# Design review: a nanobody against a Crossiella I36 peptidase inhibitor

The nanobody covered a patch of strands, neighbouring loops and a short helical segment on a family I36 peptidase inhibitor from Crossiella. All structures and outcomes described here came from computation, and none was measured.

Target, possibly one domain of the protein: MTALIGSTLAGSALTGTAAAAPNSPCPHSGALCLWDQENYQGNPFNVRALDPAVGTCVDLFDHRWGEGRAKSGFNNGARTASLFTSRSCTGRPYPIDSGSGHPSIPIKSNSVYVY

Starting nanobody: DVQLVESGGGLVNPGGSLRLSCAASGRTVSSINIGWFRQAPGKEREFVVAIDWRGVIIDAVSLEGRFTISRDNAKNTVYLQINSLRPEDTAVYYCASLEPGDYRPFNAVEAYKYWGQGTLVTVSS

Computed backbone of the complex, before any changes:
Amino acid sequence: MTALIGSTLAGSALTGTAAAAPNSPCPHSGALCLWDQENYQGNPFNVRALDPAVGTCVDLFDHRWGEGRAKSGFNNGARTASLFTSRSCTGRPYPIDSGSGHPSIPIKSNSVYVY
Amino acid sequence: DVQLVESGGGLVNPGGSLRLSCAASGRTVSSINIGWFRQAPGKEREFVVAIDWRGVIIDAVSLEGRFTISRDNAKNTVYLQINSLRPEDTAVYYCASLEPGDYRPFNAVEAYKYWGQGTLVTVSS
């Protein structure tokens, strides 16, 4: 029981993370929201996969969002998104869990796997 | 060359829903990038949502997640589902295409080469 609190609602159990928060800076249900400034500021880039069962690797460099342009992010999707310094979603992941916001992303990302 | 034809516009009440269609010919919808734009009376054409050929969806922040794009490869059609319609959503809605490998911003009207004729959505009280 990771995301359930209180007696007023019998919500579904999710693996370690809360469902999308209603007051999040990312209003796009199912999307990962990225910003080019810290604290969810600046220009946004909101991405999700057409098929959320499989997900997709987004080459951020091809979308002009590479080289660490993503400075903050909020995952309004149901599954963990992962940023990578490679362009191919390979290497050590930087996870942004479902319902989580990262006001500062310290890696120089070039790809992200989203659902 | 690709040809795009929008359909599904109409008159709806506030809070209603519509599904717009963008039927493509000349190219498969999975081989091109498709964007939706809208133009309200007296305003510039604005970006709504795009889907690239790989299935990456890019959403405009200002639309609060009320707009959902999908793709049906068998019908060679991209759909735009509009929920919780408001009077300010009244506009002509256009689909447009951008070639894969063209690294222009997906939210820029001038980046898109092929345009449909538009379909009018009117939200009334």

Numbering is sequential along each chain, not by an antibody scheme, and all mutations were in the binder. At the start, its CDR2 paired backbone to backbone with target Asn46, Arg48 and Leu50, while CDR2 and CDR3 both reached target Asp62 and His63. Each design was compared with the baseline, the best design up to that point.

## 1. p.Arg54Tyr

Binder Arg54, in CDR2, formed a salt bridge with target Asp62. Predicted affinity was severely compromised by p.Arg54Tyr. No reliable bound arrangement emerged, possibly because a broad, rigid ring fitted poorly at this site.

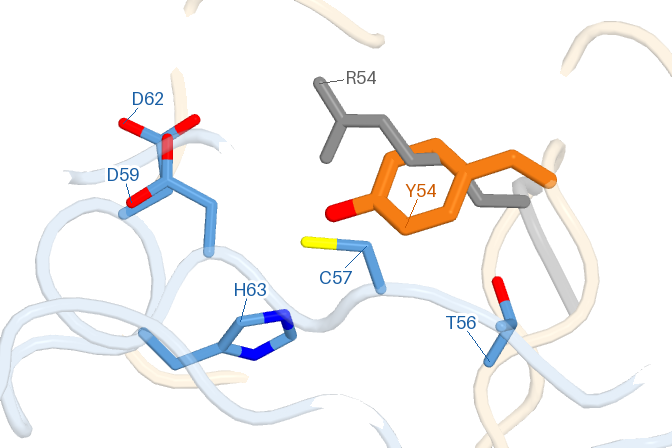
The p.Arg54Tyr site near target Thr56, Asp62 and His63, with the old side chain gray, the new one orange and target residues blue. Only one of the repeated predictions is pictured each time, with dashes for its possible hydrogen bonds; the description keeps to bonds found in a majority of the models.

## 2. p.Val56Ile

Binder Val56, in CDR2, rested against target Val47 and Val58. The predicted call on p.Val56Ile was much worse. The model could not place this binder with confidence. Isoleucine is just one carbon larger, which suggested there was little room to spare.

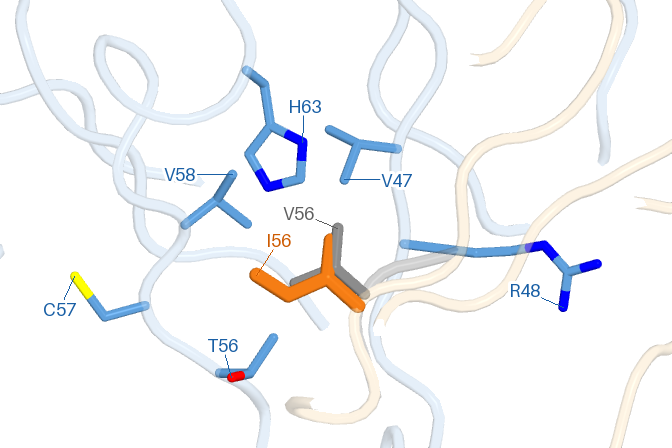
The p.Val56Ile site beside target Val47 and Val58.

## 3. p.Arg54Asn

Here the arginine paired with target Asp62 became a small, neutral amide. No real effect on affinity was expected from p.Arg54Asn, and the baseline stayed. Asn54 hydrogen-bonded to target Thr56, and binder Ile58 gained contact with target His63. The salt bridge thus appeared replaceable, pointing to shape more than lost charge as tyrosine's problem.

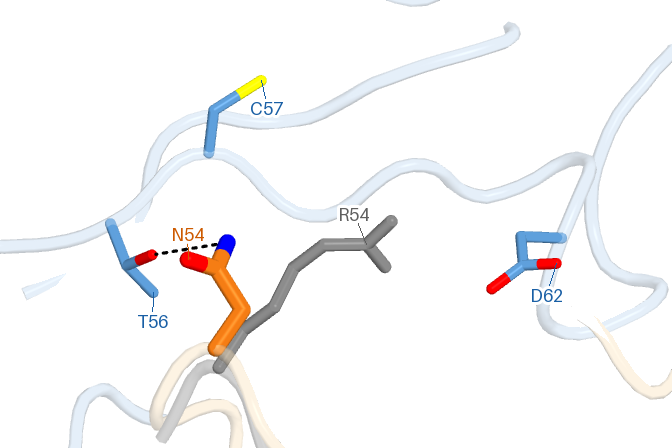
The p.Arg54Asn site with target Thr56, Cys57 and Asp62.

## 4. p.Asp59Pro

Binder Asp59, in CDR2, lay against target His28, bonded through its backbone to target Asn46 and formed a salt bridge with target Arg48. With p.Asp59Pro, the binder was predicted to grip far less firmly than the baseline. No dependable complex was found. Proline lacks both the charge and the backbone NH, so it may have disrupted the salt bridge and strand pairing together.

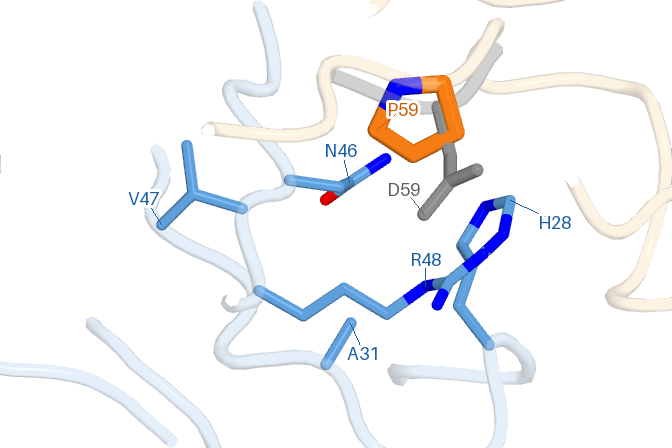
The p.Asp59Pro variant laid onto the earlier design's pose, near target His28, Asn46 and Arg48.

## 5. p.Ile57Glu

Binder Ile57, in CDR2, shared a backbone hydrogen bond with target Arg48 and packed against both Arg48 and Leu50. The model marked p.Ile57Glu as a likely major setback, leaving the binding position uncertain. Although glutamate can pair with arginine, the site probably needed nonpolar cover for the leucine and the arginine's hydrocarbon stem.

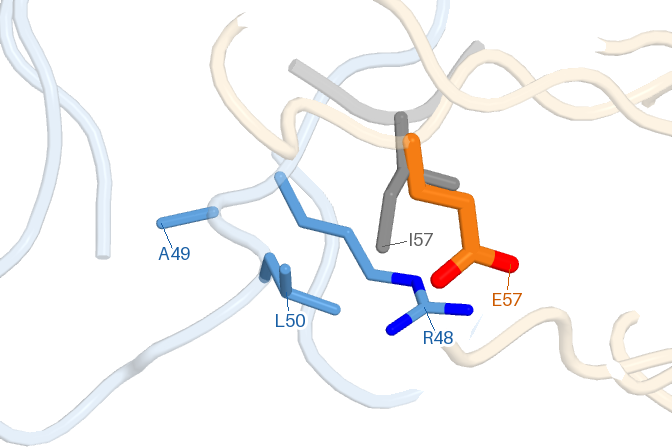
The p.Ile57Glu variant laid onto the earlier design's pose, beside target Arg48, Ala49 and Leu50.

## 6. p.Ile57Gln

The same isoleucine, lying across target Arg48 and Leu50, became an uncharged polar residue. Computed affinity for p.Ile57Gln was heavily compromised, again without a credible complex. Since neutral glutamine fared like glutamate, lost hydrophobic packing was a likelier cause than added charge.

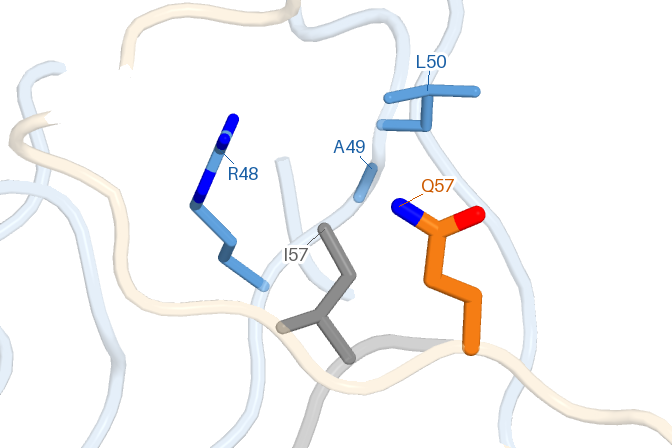
The p.Ile57Gln site with target Arg48, Ala49 and Leu50.

## 7. p.Asp59Asn

Binder Asp59, the partner of target Asn46 and Arg48, was exchanged for its neutral counterpart. For p.Asp59Asn, the prediction came out far worse, and no settled binding mode appeared. Asparagine keeps the backbone NH and roughly the same shape, so the negative charge facing Arg48 seemed to matter in itself.

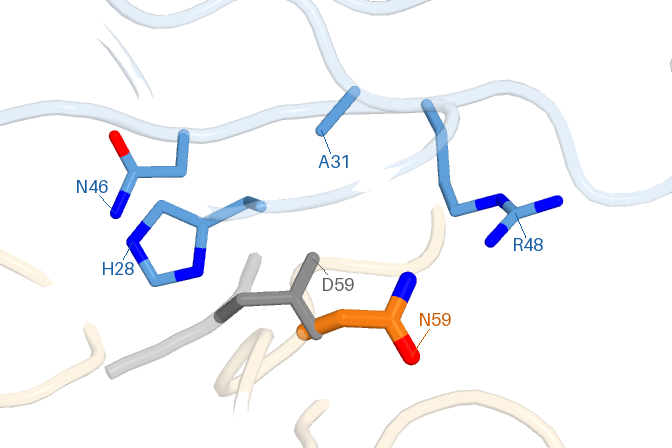
The p.Asp59Asn site among target His28, Asn46 and Arg48.

## 8. p.Val56Met

A longer, flexible side chain replaced the binder valine that touched target Val47 and Val58. The expected effect of p.Val56Met on affinity was strongly detrimental. The binder could not be docked convincingly, suggesting that flexibility did not make up for extra volume.

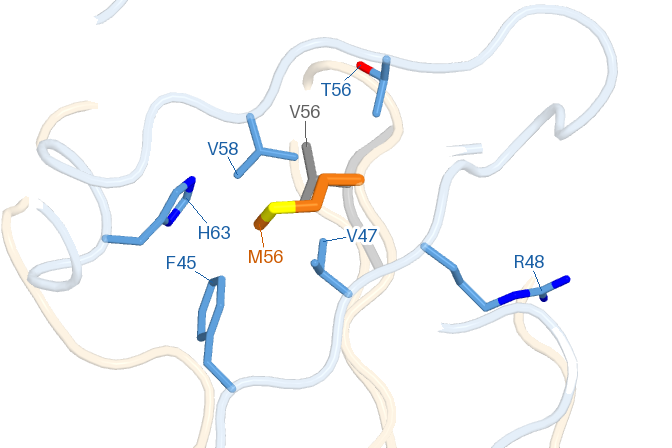
The p.Val56Met site near target Val47, Val58 and His63.

## 9. p.Ala108Glu

Binder Ala108, in CDR3, had no lasting contact with the target. The p.Ala108Glu binder was predicted to hold the target more firmly and became the baseline. Glu108 made no steady contact either, though the backbone of binder Val61, in the framework, gained a hydrogen bond to target His28. The contacts offered no clear explanation, and any effect was presumably indirect.

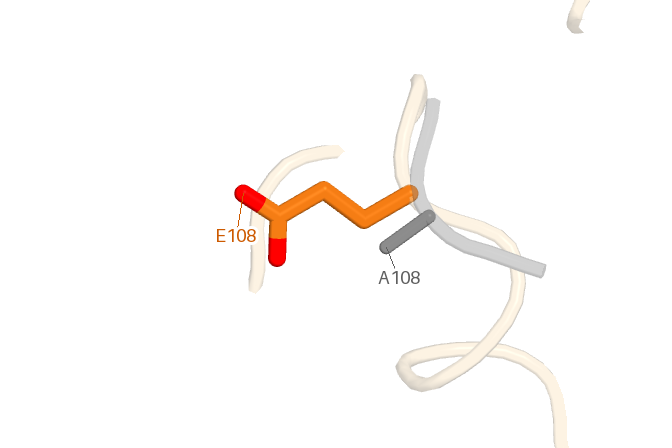
The p.Ala108Glu site, with no target residue close enough to be drawn.

## 10. p.Val56Ala

In the new baseline, binder Val56 leaned on target Val58. Trimming it with p.Val56Ala was predicted to be an improvement, and the mutation was carried forward alongside p.Ala108Glu.

Alanine still touched Val58. Binder Arg54 lost its salt bridge to target Asp62 but gained a backbone hydrogen bond to target Thr56, while the backbones of binder Gly101 and Tyr103 bonded to Asp62. The smaller residue may have let both loops settle more closely, consistent with the poor showing of isoleucine and methionine.

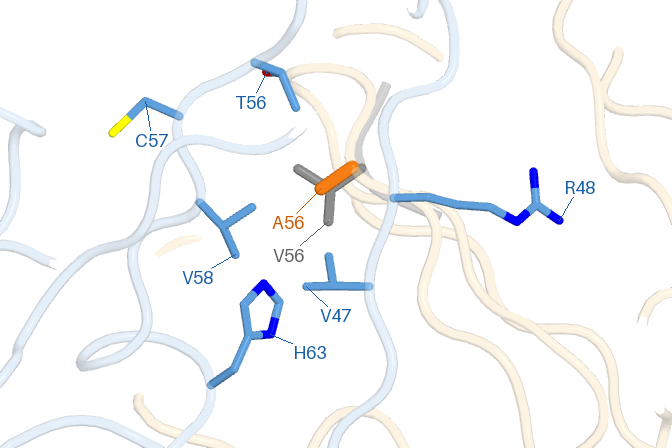
The p.Val56Ala site with target Val47, Thr56, Val58 and His63.

## 11. p.Ala56Gln

Binder Ala56, against target Val58, was replaced by a longer polar residue. Predicted affinity dropped sharply with p.Ala56Gln, and no trustworthy complex was obtained. Every residue tried here that was larger than valine had fared badly, so crowding was the simplest reading.

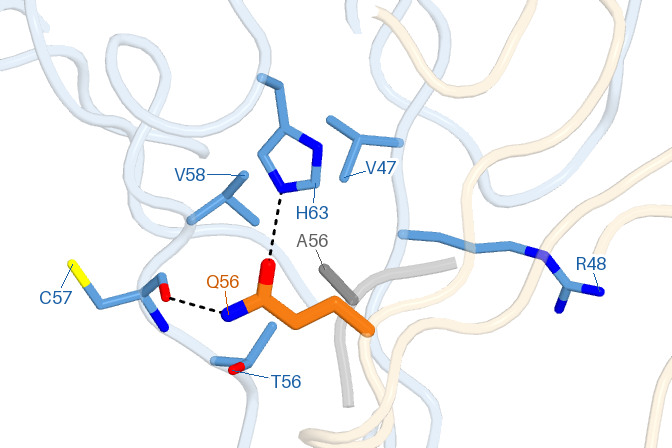
The p.Ala56Gln site beside target Val47, Val58 and His63.

## 12. p.Phe106Trp

Binder Phe106, in CDR3, packed against target His63. The computed call on p.Phe106Trp was better, and it joined the baseline. Tryptophan kept the His63 contact and also reached target Phe45. Its larger ring system probably filled space between the target's strand and helix that phenylalanine had left open.

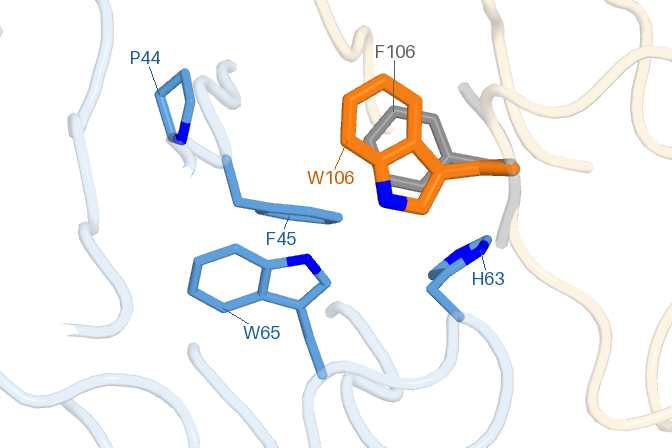
The p.Phe106Trp site among target Pro44, Phe45, His63 and Trp65.

## 13. p.Asn33Ser

Binder Asn33, in CDR1, only grazed target Asp62 and His63. The predicted effect of p.Asn33Ser on affinity was highly detrimental. Serine made no steady target contact, and the backbone hydrogen bonds from binder Gly101, Asp102 and Tyr103 to Asp62 disappeared. Asparagine may have helped hold CDR3 in place despite its slight direct contact.

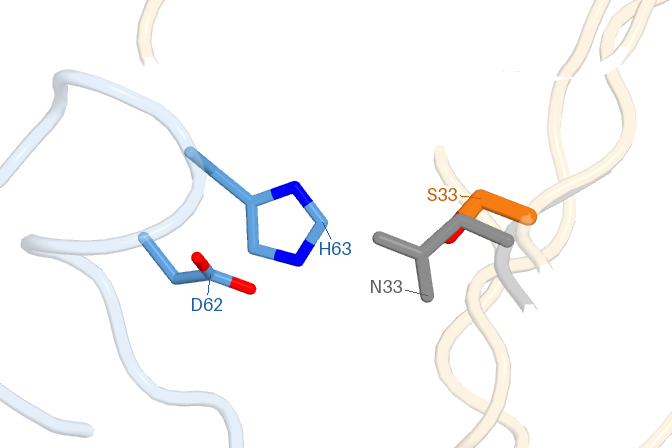
The p.Asn33Ser site near target Asp62 and His63.

## 14. p.Asp102Phe

Binder Asp102, in CDR3, hydrogen-bonded through its backbone to target Asp62. In the model, p.Asp102Phe gave a much weaker grip than the baseline. The backbone bond survived, but binder Ile58 lost contact with target His63. That hardly explained so large a drop, though aspartate may have supported the loop's shape or suited its exposure to water.

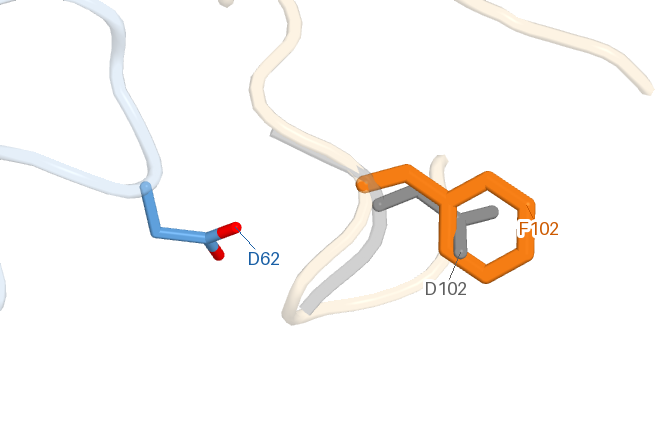
The p.Asp102Phe site next to target Asp62.

## 15. p.Pro100Val

Binder Pro100, in CDR3, just brushed target Asp62. By prediction, p.Pro100Val was a serious setback. Valine had no lasting target contact, binder Gly101 and Asp102 lost their backbone bonds to Asp62, and binder Ile58 came off target His63. Proline's constrained backbone had probably oriented the residues that followed it.

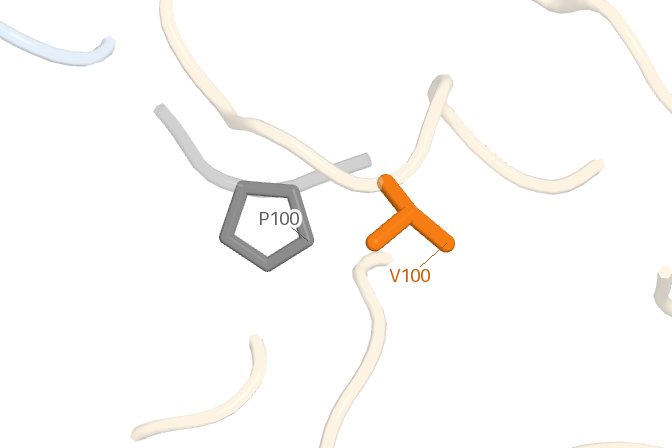
The p.Pro100Val site, with the old binder laid onto the new pose and no target residue near enough to be drawn.

## 16. p.Trp106Ser

Binder Trp106 spanned target Phe45 and His63. Modelled affinity for p.Trp106Ser was compromised. Serine hydrogen-bonded to His63, but the ring packing was gone, as were the contacts of binder Ile58 with His63 and binder Tyr103 with target Arg87. Together with the phenylalanine comparison, this suggested that broad aromatic coverage was worth more here than a polar bond.

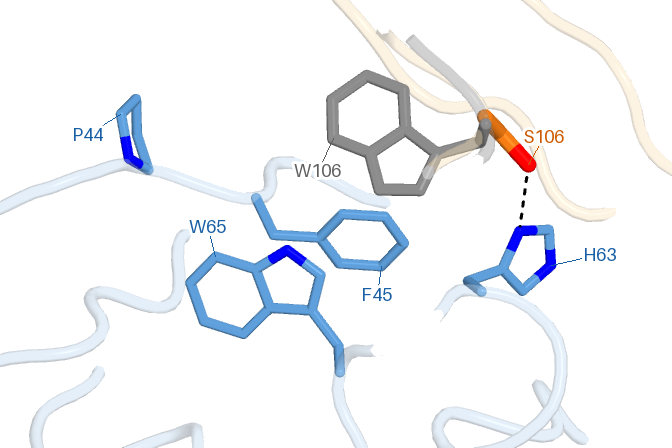
The p.Trp106Ser site with target Phe45, His63 and Trp65.

## 17. p.Tyr103Phe

Binder Tyr103, in CDR3, packed against target Phe61, Asp62 and Arg87, made backbone hydrogen bonds to Asp62 and Arg64, and also hydrogen-bonded to Arg87. The prediction for p.Tyr103Phe was a wash, so tyrosine stayed. Phenylalanine kept everything but the hydrogen bond to Arg87, implying that the hydroxyl added little.

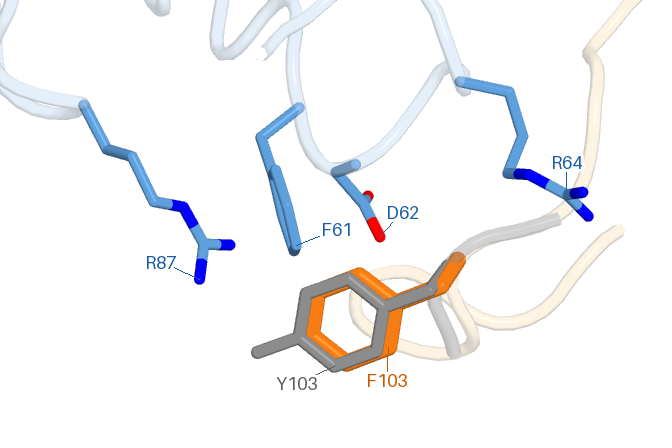
The p.Tyr103Phe site among target Phe61, Asp62, Arg64 and Arg87.

## 18. p.Asp52Ser

Binder Asp52, in CDR2, lay against target His63 and hydrogen-bonded to it. The predicted verdict on p.Asp52Ser was far worse. Serine made no steady target contact, binder Ala56 left target Val58, and binder Asp102 and Tyr103 lost their backbone bonds to target Asp62. The shorter, neutral side chain probably could not engage His63, loosening both loops.

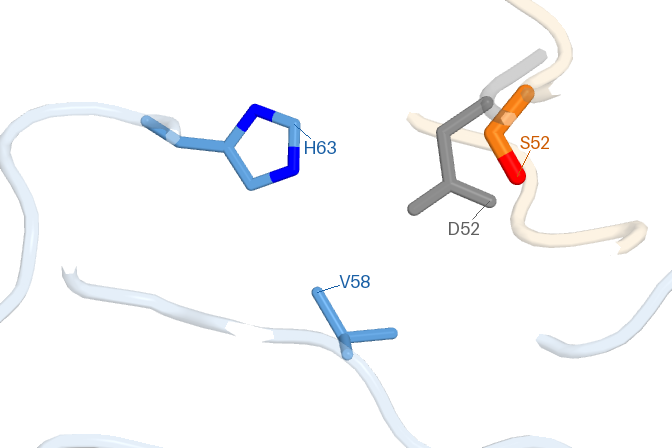
The p.Asp52Ser site near target Val58 and His63.

## The best design and what the target wants

The best design came from design 12 and carried p.Val56Ala/p.Phe106Trp/p.Ala108Glu. It was predicted to bind far better than the starting nanobody, with a confidently modelled interface.

Final sequence: DVQLVESGGGLVNPGGSLRLSCAASGRTVSSINIGWFRQAPGKEREFVVAIDWRGAIIDAVSLEGRFTISRDNAKNTVYLQINSLRPEDTAVYYCASLEPGDYRPWNEVEAYKYWGQGTLVTVSS

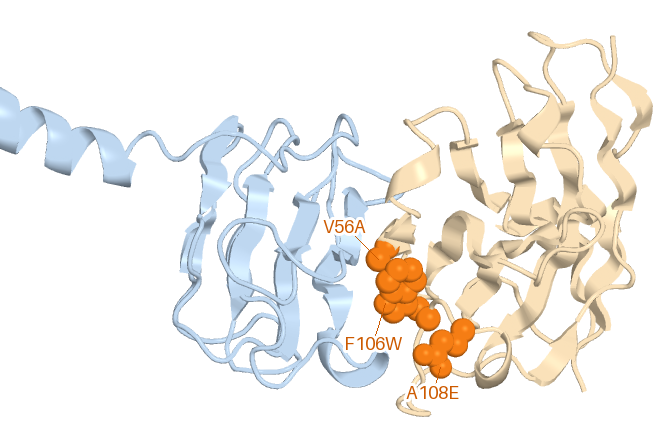
The whole final complex, with the target pale blue, the binder pale orange and side chains that differ from the start as orange spheres.

Along the target's strand, the predictions favored CDR2 backbone pairing through binder Gly55, Ile57 and Asp59. They favored a hydrophobic side chain at binder position 57, over target Arg48 and Leu50, and an acid at 59, facing Arg48. Position 56, against target Val58, did best with alanine. Position 54 accepted arginine or asparagine and did not appear to need its salt bridge.

Around the target's helix, they favored binder Asp52 on target His63, a large aromatic at binder position 106 across target Phe45 and His63, and the CDR3 backbone bonded to target Asp62. Either tyrosine or phenylalanine served at position 103. Binder Asn33, Pro100 and Asp102 were best retained, possibly as supports for that loop, and Glu108 was preferred for reasons that remained unclear.

The predictions argued against anything larger than valine at binder position 56, polar residues at 57, loss of the acid at 52 or 59, tyrosine at 54 and a small residue at 106. They also cautioned against treating a residue as free to change merely because it made little contact with the target.